Designing a nanobody against a Kribbella DUF3168 protein

This site on a DUF3168 domain-containing protein from Kribbella poses a problem of mixed chemistry. Nonpolar helical surface lies beside hydroxyl groups and acidic side chains, and a binder must cover the first without leaving the others short of partners. All structures and binding effects here are computational estimates that only experiments could confirm.

Target sequence: MTLRVKFPDPRKVALGILRAEPTSTYGATVKFGTVFPEERKQAAQGLPYVRVSVDSRSGFYPVTATAALRVQVWAASEDKAQDLAELLKAVLLSNPGDANQRGCSEGVGPLPATDPESGSPFAYFTAALRLRPTPL

Starting nanobody: DVQLQESGGGLVQAGGSLRLSCAASGSHLSRMVVGWWRQAPGKEREFVARIINVINRKLADSVKGRFTISIDSAENTLALQMNRLKPEDTAVYYCFAFSRGKYWGQGTQVTVSS

Numbering runs sequentially along each chain, not by an antibody scheme. Every swap is in the binder, and each round is compared with the current lead, initially the starting nanobody.

1. What does N56T+K58A do in CDR2? Computed binding goes down. Binder N56 hydrogen-bonds to target S24 and T25, while K58 pairs with target E21 and rests on P96. The variant has no reliable pose, so neither swap can be singled out.

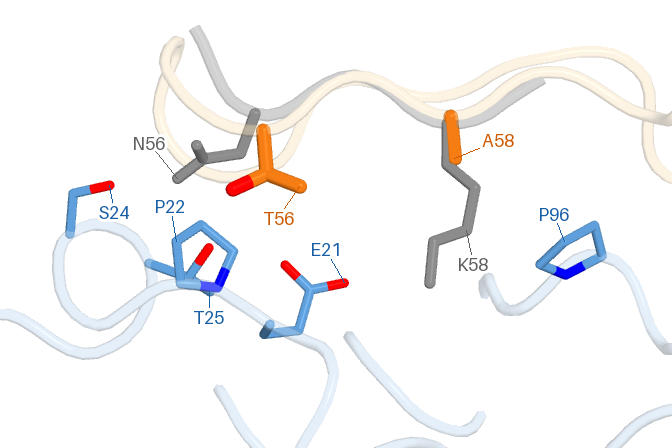
N56T+K58A overlaid on the earlier pose near target E21, P22, S24, T25 and P96, with old side chains gray, new ones orange and target residues blue. Only one of the repeated predictions is pictured each time, with dashes for its possible hydrogen bonds; the description keeps to bonds found in a majority of the models.

2. How does I52V+N56T fare in the same loop? It ranks worse. Both original residues lie against target T25. Shortening one and branching the other may disturb that fit, though the modelled complex is too uncertain to tell.

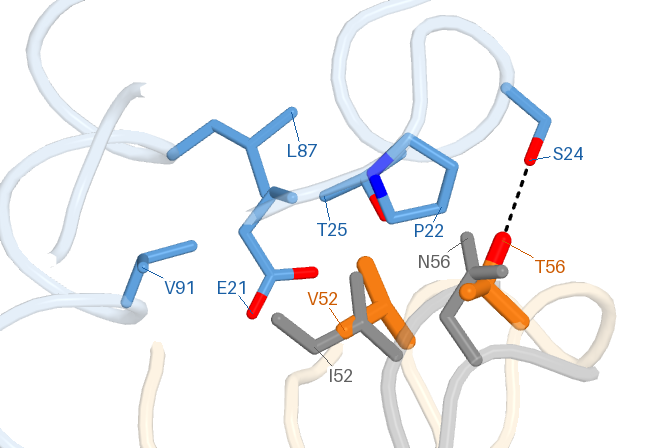
N56T+I52V beside target E21, P22, S24, T25, L87 and V91.

3. What follows from I52F+K102L, in CDR2 and CDR3? Computed binding falls. Phenylalanine adds bulk where isoleucine meets target T25, and leucine cannot keep lysine's salt bridge to target E106. Either could matter, and no dependable pose emerges.

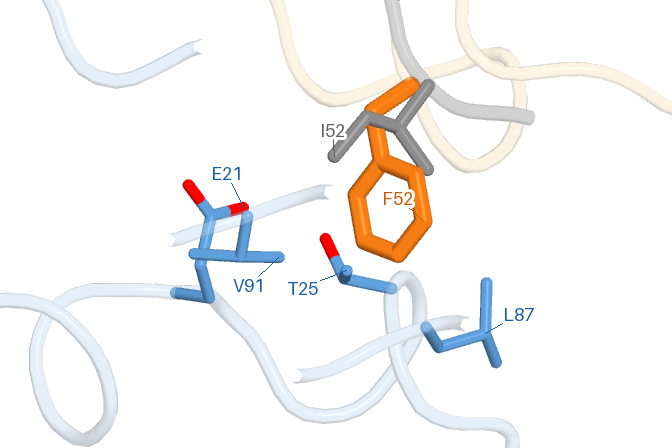
I52F overlaid on the earlier pose near target E21, T25, L87 and V91.

4. Where does R50E+N53H leave CDR2? The design ranks worse and cannot be placed with confidence. Binder R50 pairs with target E21 and hydrogen-bonds to S94, so glutamate there plausibly brings repulsion. Histidine may also upset N53's bonds to the backbone of target S24 and T25.

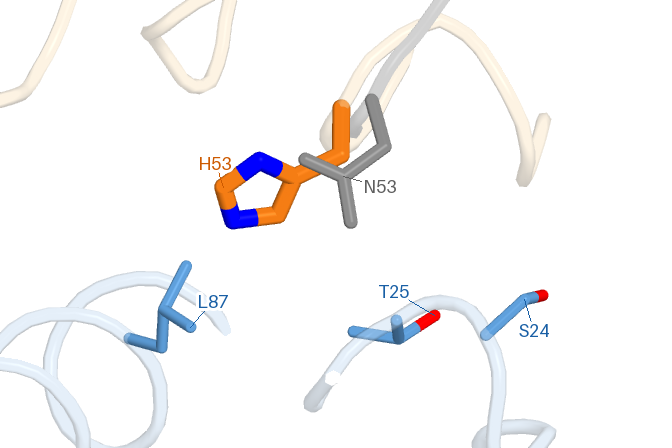
N53H overlaid on the earlier pose near target S24, T25 and L87.

5. What about N56T+F98I+G101S, spanning CDR2 and CDR3? The ranking is about level, and the lead stays. Binder I98 packs on target A90 and L93, where phenylalanine only grazed L93, and S101 brushes target E106. T56 keeps a hydrogen bond to target T25 but not S24, and binder K102 trades its salt bridge for a bond to the backbone of target L93. Gains and losses seem to cancel.

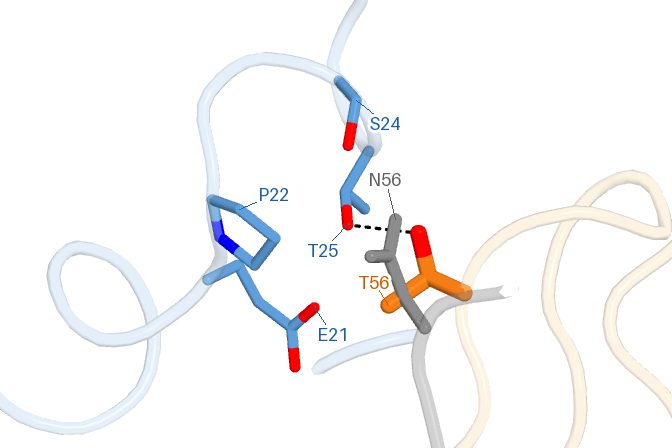
N56T beside target E21, P22, S24 and T25.

6. How do the conservative swaps N56S+F98Y+R100K compare? Computed binding drops. The original residues touch the target around T25, L93 and E86, respectively. Their replacements are chemically similar, yet give no trustworthy pose, leaving the cause open.

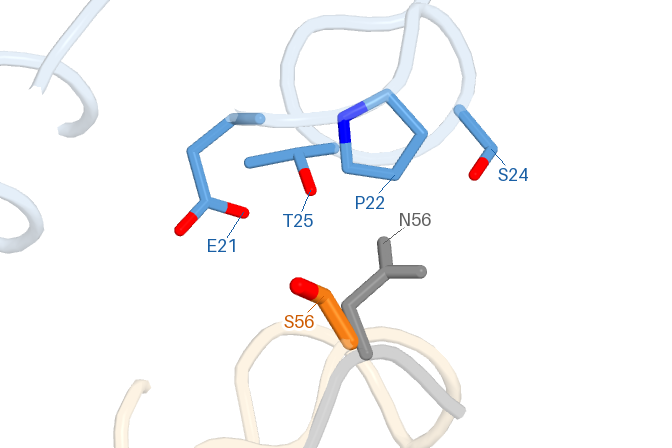
N56S overlaid on the earlier pose near target E21, P22, S24 and T25.

7. What happens with S99R+K102Q in CDR3? Computed binding goes up sharply, and this becomes the current lead. Binder Q102 replaces the salt bridge to target E106 with a hydrogen bond and packs on L93, as binder F98 now does, although R50 loses hold of target S94. S99 grazed target E86, whereas R99 has no stable partner. Better coverage of L93 may help, but the swaps share the credit.

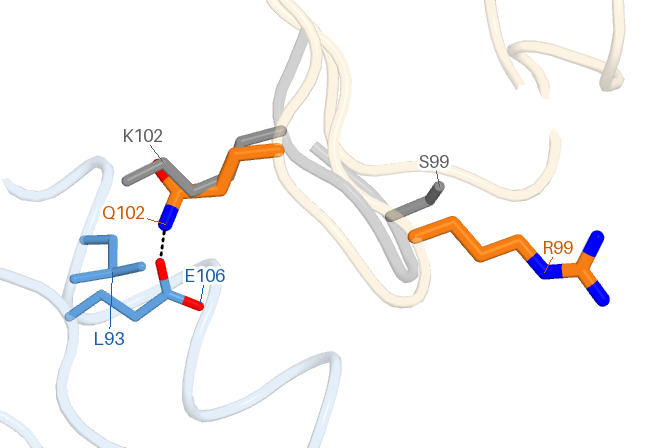
K102Q+S99R with target L93 and E106.

8. What comes of the leucines in I52L+F98L+R100L? The variant ranks far worse, with no credible pose. In the current lead, binder R100 pairs with target D83 and packs on E86, an acidic patch that should suit leucine poorly. Packing by binder I52 on target T25, and F98 on L93, may also suffer.

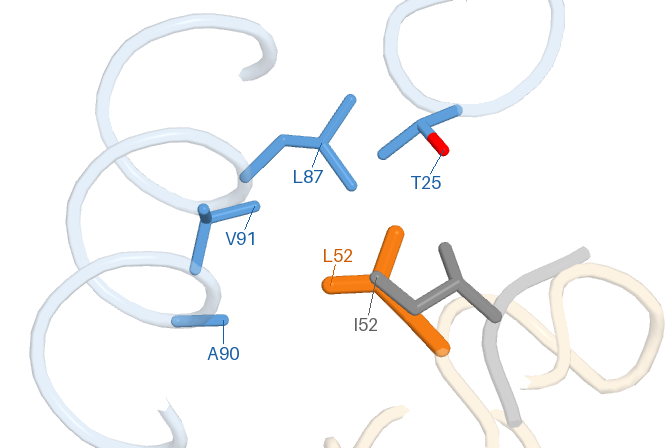
I52L beside target T25, L87, A90 and V91.

9. How does R50M+F96R+R100Y perform across CDR2 and CDR3? Computed binding falls steeply. The arginines paired with target E21 and D83 both disappear, and a charge replaces the ring lying on target S94. Lost charge pairing is a reasonable guess, but the pose is unresolved.

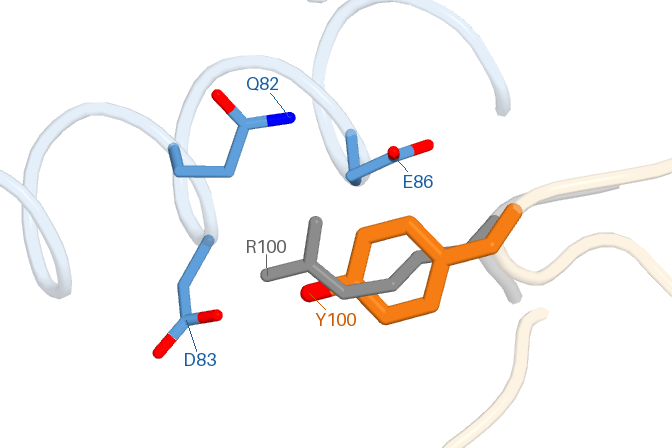
R100Y overlaid on the earlier pose near target Q82, D83 and E86.

10. What is the effect of N53L+N56T in CDR2? It ranks far worse. The two asparagines hydrogen-bond to target S24 and T25, backbone included. L53 instead packs on target L87, while T56 lies on P22 and bonds only to T25. In this version of the loop, new packing apparently fails to repay the lost bonds.

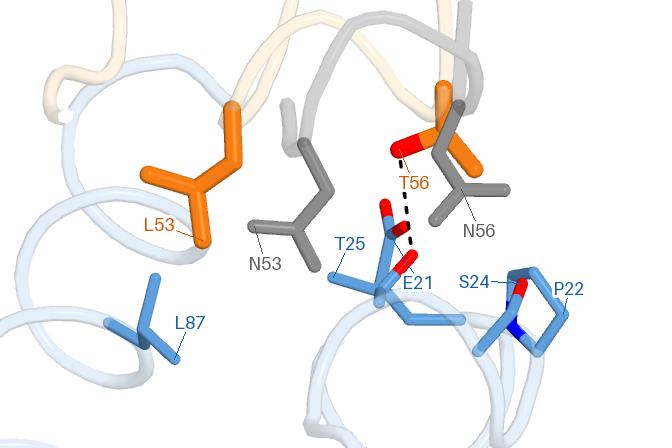
N56T+N53L beside target E21, P22, S24, T25 and L87.

11. And V33A+R100K, in CDR1 and CDR3? Computed binding goes down. Alanine scarcely reaches target A90, which valine packed against. Lysine keeps the charge but loses the salt bridge to target D83 and only skims E86, suggesting that arginine's reach and broad tip matter. Either loss could contribute.

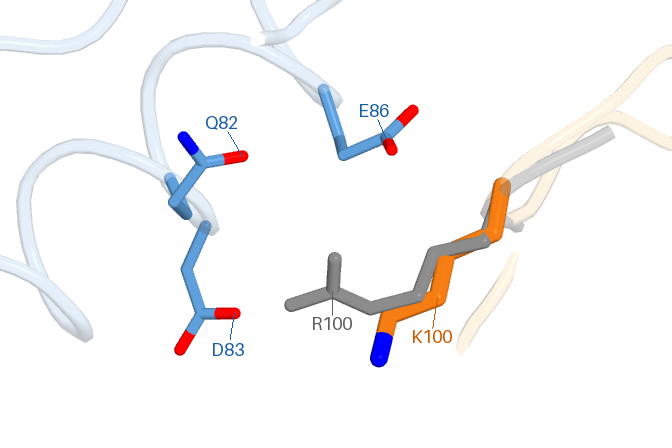
R100K beside target Q82, D83 and E86.

12. Where does R50Q+R100I rank? It ranks far worse, and its placement is uncertain. Neither glutamine nor isoleucine can form the salt bridges that the arginines make with target E21 and D83. As in round 9, both go together, so their separate worth is unknown.

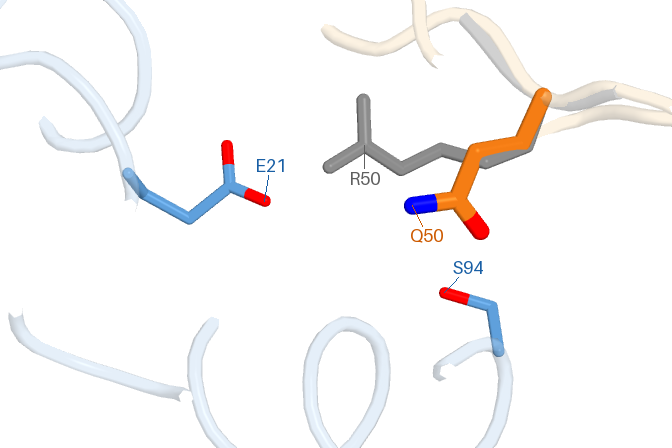
R50Q overlaid on the earlier pose near target E21 and S94.

13. What does N53L+N56D+F96S produce? Computed binding drops a long way, without a convincing pose. Both amides that bond to target S24 and T25 are gone, aspartate brings negative charge near target E21, and serine offers less surface to target S94 than phenylalanine. Any of these could be responsible.

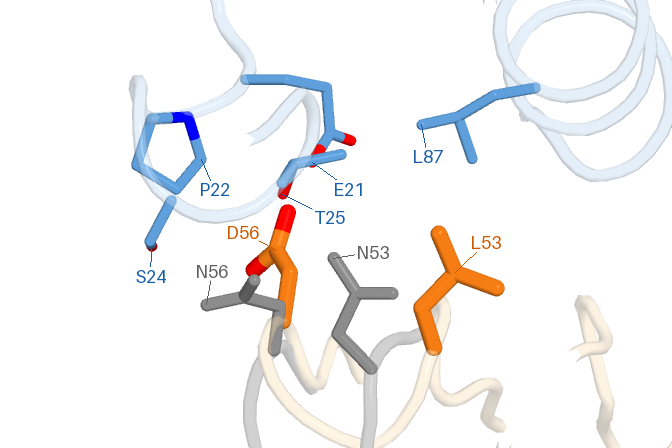
N56D+N53L overlaid on the earlier pose near target E21, P22, S24, T25 and L87.

14. How does N53D+K58H+R100G turn out? It ranks far worse. Aspartate's side chain cannot donate hydrogen bonds to the target backbone as N53 can, histidine alters the contact with target P96, and glycine offers target D83 no side chain. With no settled pose, these remain inferences.

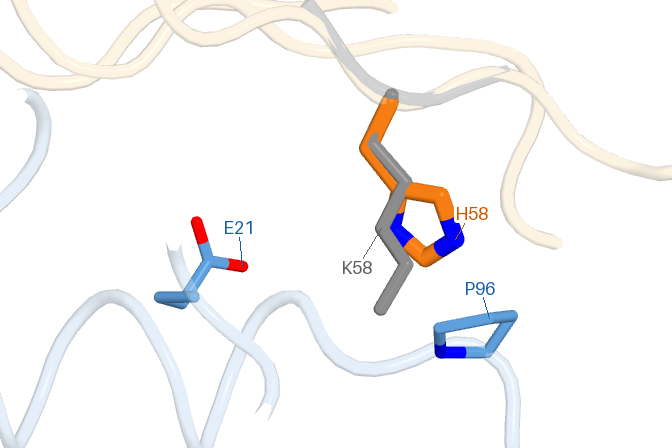
K58H overlaid on the earlier pose near target E21 and P96.

15. What does N53L+V54N+N56T do to CDR2? Computed binding rises greatly, giving a new lead. In place of the asparagines' bonds to target S24 and T25, L53 packs on target L87, and T56 rests on P22 and hydrogen-bonds to E21. Binder R50 gains bonds to target S94 and the backbone of V91 and S94. Only V54N separates this from round 10, yet neither residue at 54 holds a steady target contact. It may act indirectly, through loop shape.

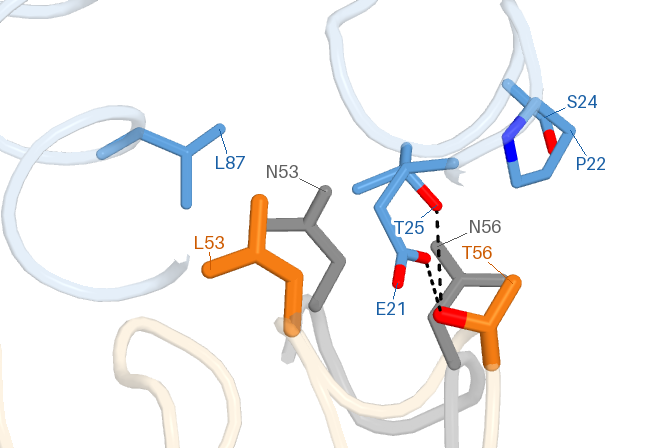
N56T+N53L with target E21, P22, S24, T25 and L87.

16. How does I52V+K58A fare in this CDR2? It ranks better and becomes the current lead. V52 stays on target E21 but leaves T25, which binder L53 now covers, and A58 gives up the contact with target P96. Both swaps appeared in early losing variants, so their effect may depend on the surrounding residues.

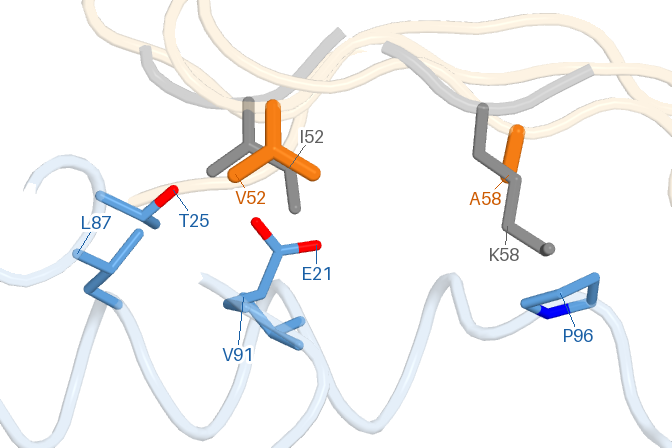
I52V+K58A beside target E21, T25, L87, V91 and P96.

17. What follows from L53D+I55F in CDR2? Computed binding goes down sharply, and no firm pose is found. Aspartate puts a charge where leucine packs on target T25 and L87, and phenylalanine may be too bulky where isoleucine meets target S24.

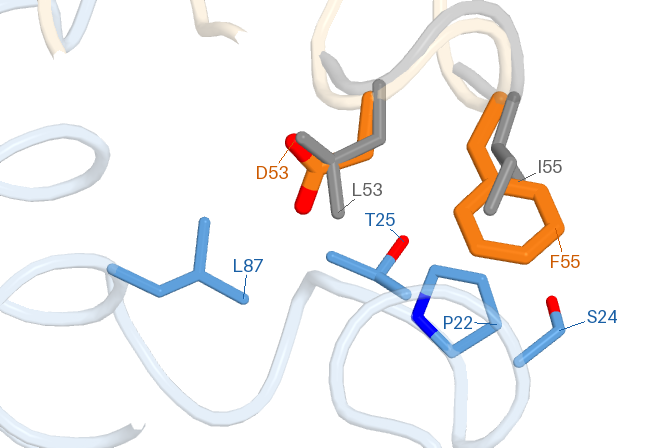
L53D+I55F overlaid on the earlier pose near target P22, S24, T25 and L87.

The best design comes from round 16 and carries I52V+N53L+V54N+N56T+K58A+S99R+K102Q. It ranks far better than the start, with a confidently predicted interface.

Final nanobody: DVQLQESGGGLVQAGGSLRLSCAASGSHLSRMVVGWWRQAPGKEREFVARIVLNITRALADSVKGRFTISIDSAENTLALQMNRLKPEDTAVYYCFAFRRGQYWGQGTQVTVSS

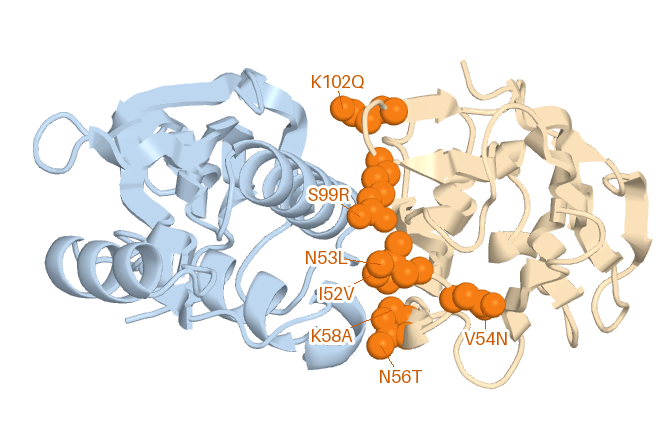
The final complex, with the target pale blue, the binder pale orange and side chains that differ from the start as orange spheres.

The predictions favor arginines facing this target's acids: binder R50 at E21, and R100 at D83, joined in the final model by R99. At target E106, a neutral glutamine at binder position 102 serves, hydrogen-bonding while also covering L93. The helical surface suits nonpolar side chains, with binder V33 on target A90, F96 on S94, and F98 on A90, L93 and S94.

In CDR2, the predictions favor leucine at 53 against target T25 and L87 and threonine at 56 beside target E21 and P22, but that pair improves the ranking only alongside asparagine at 54. Small residues at 52 and 58 then fit well. Although the swaps are never tested singly, the modelled trends argue against replacing R50 or R100, shrinking V33, replacing F96, or putting acidic residues at binder positions 50, 53 and 56.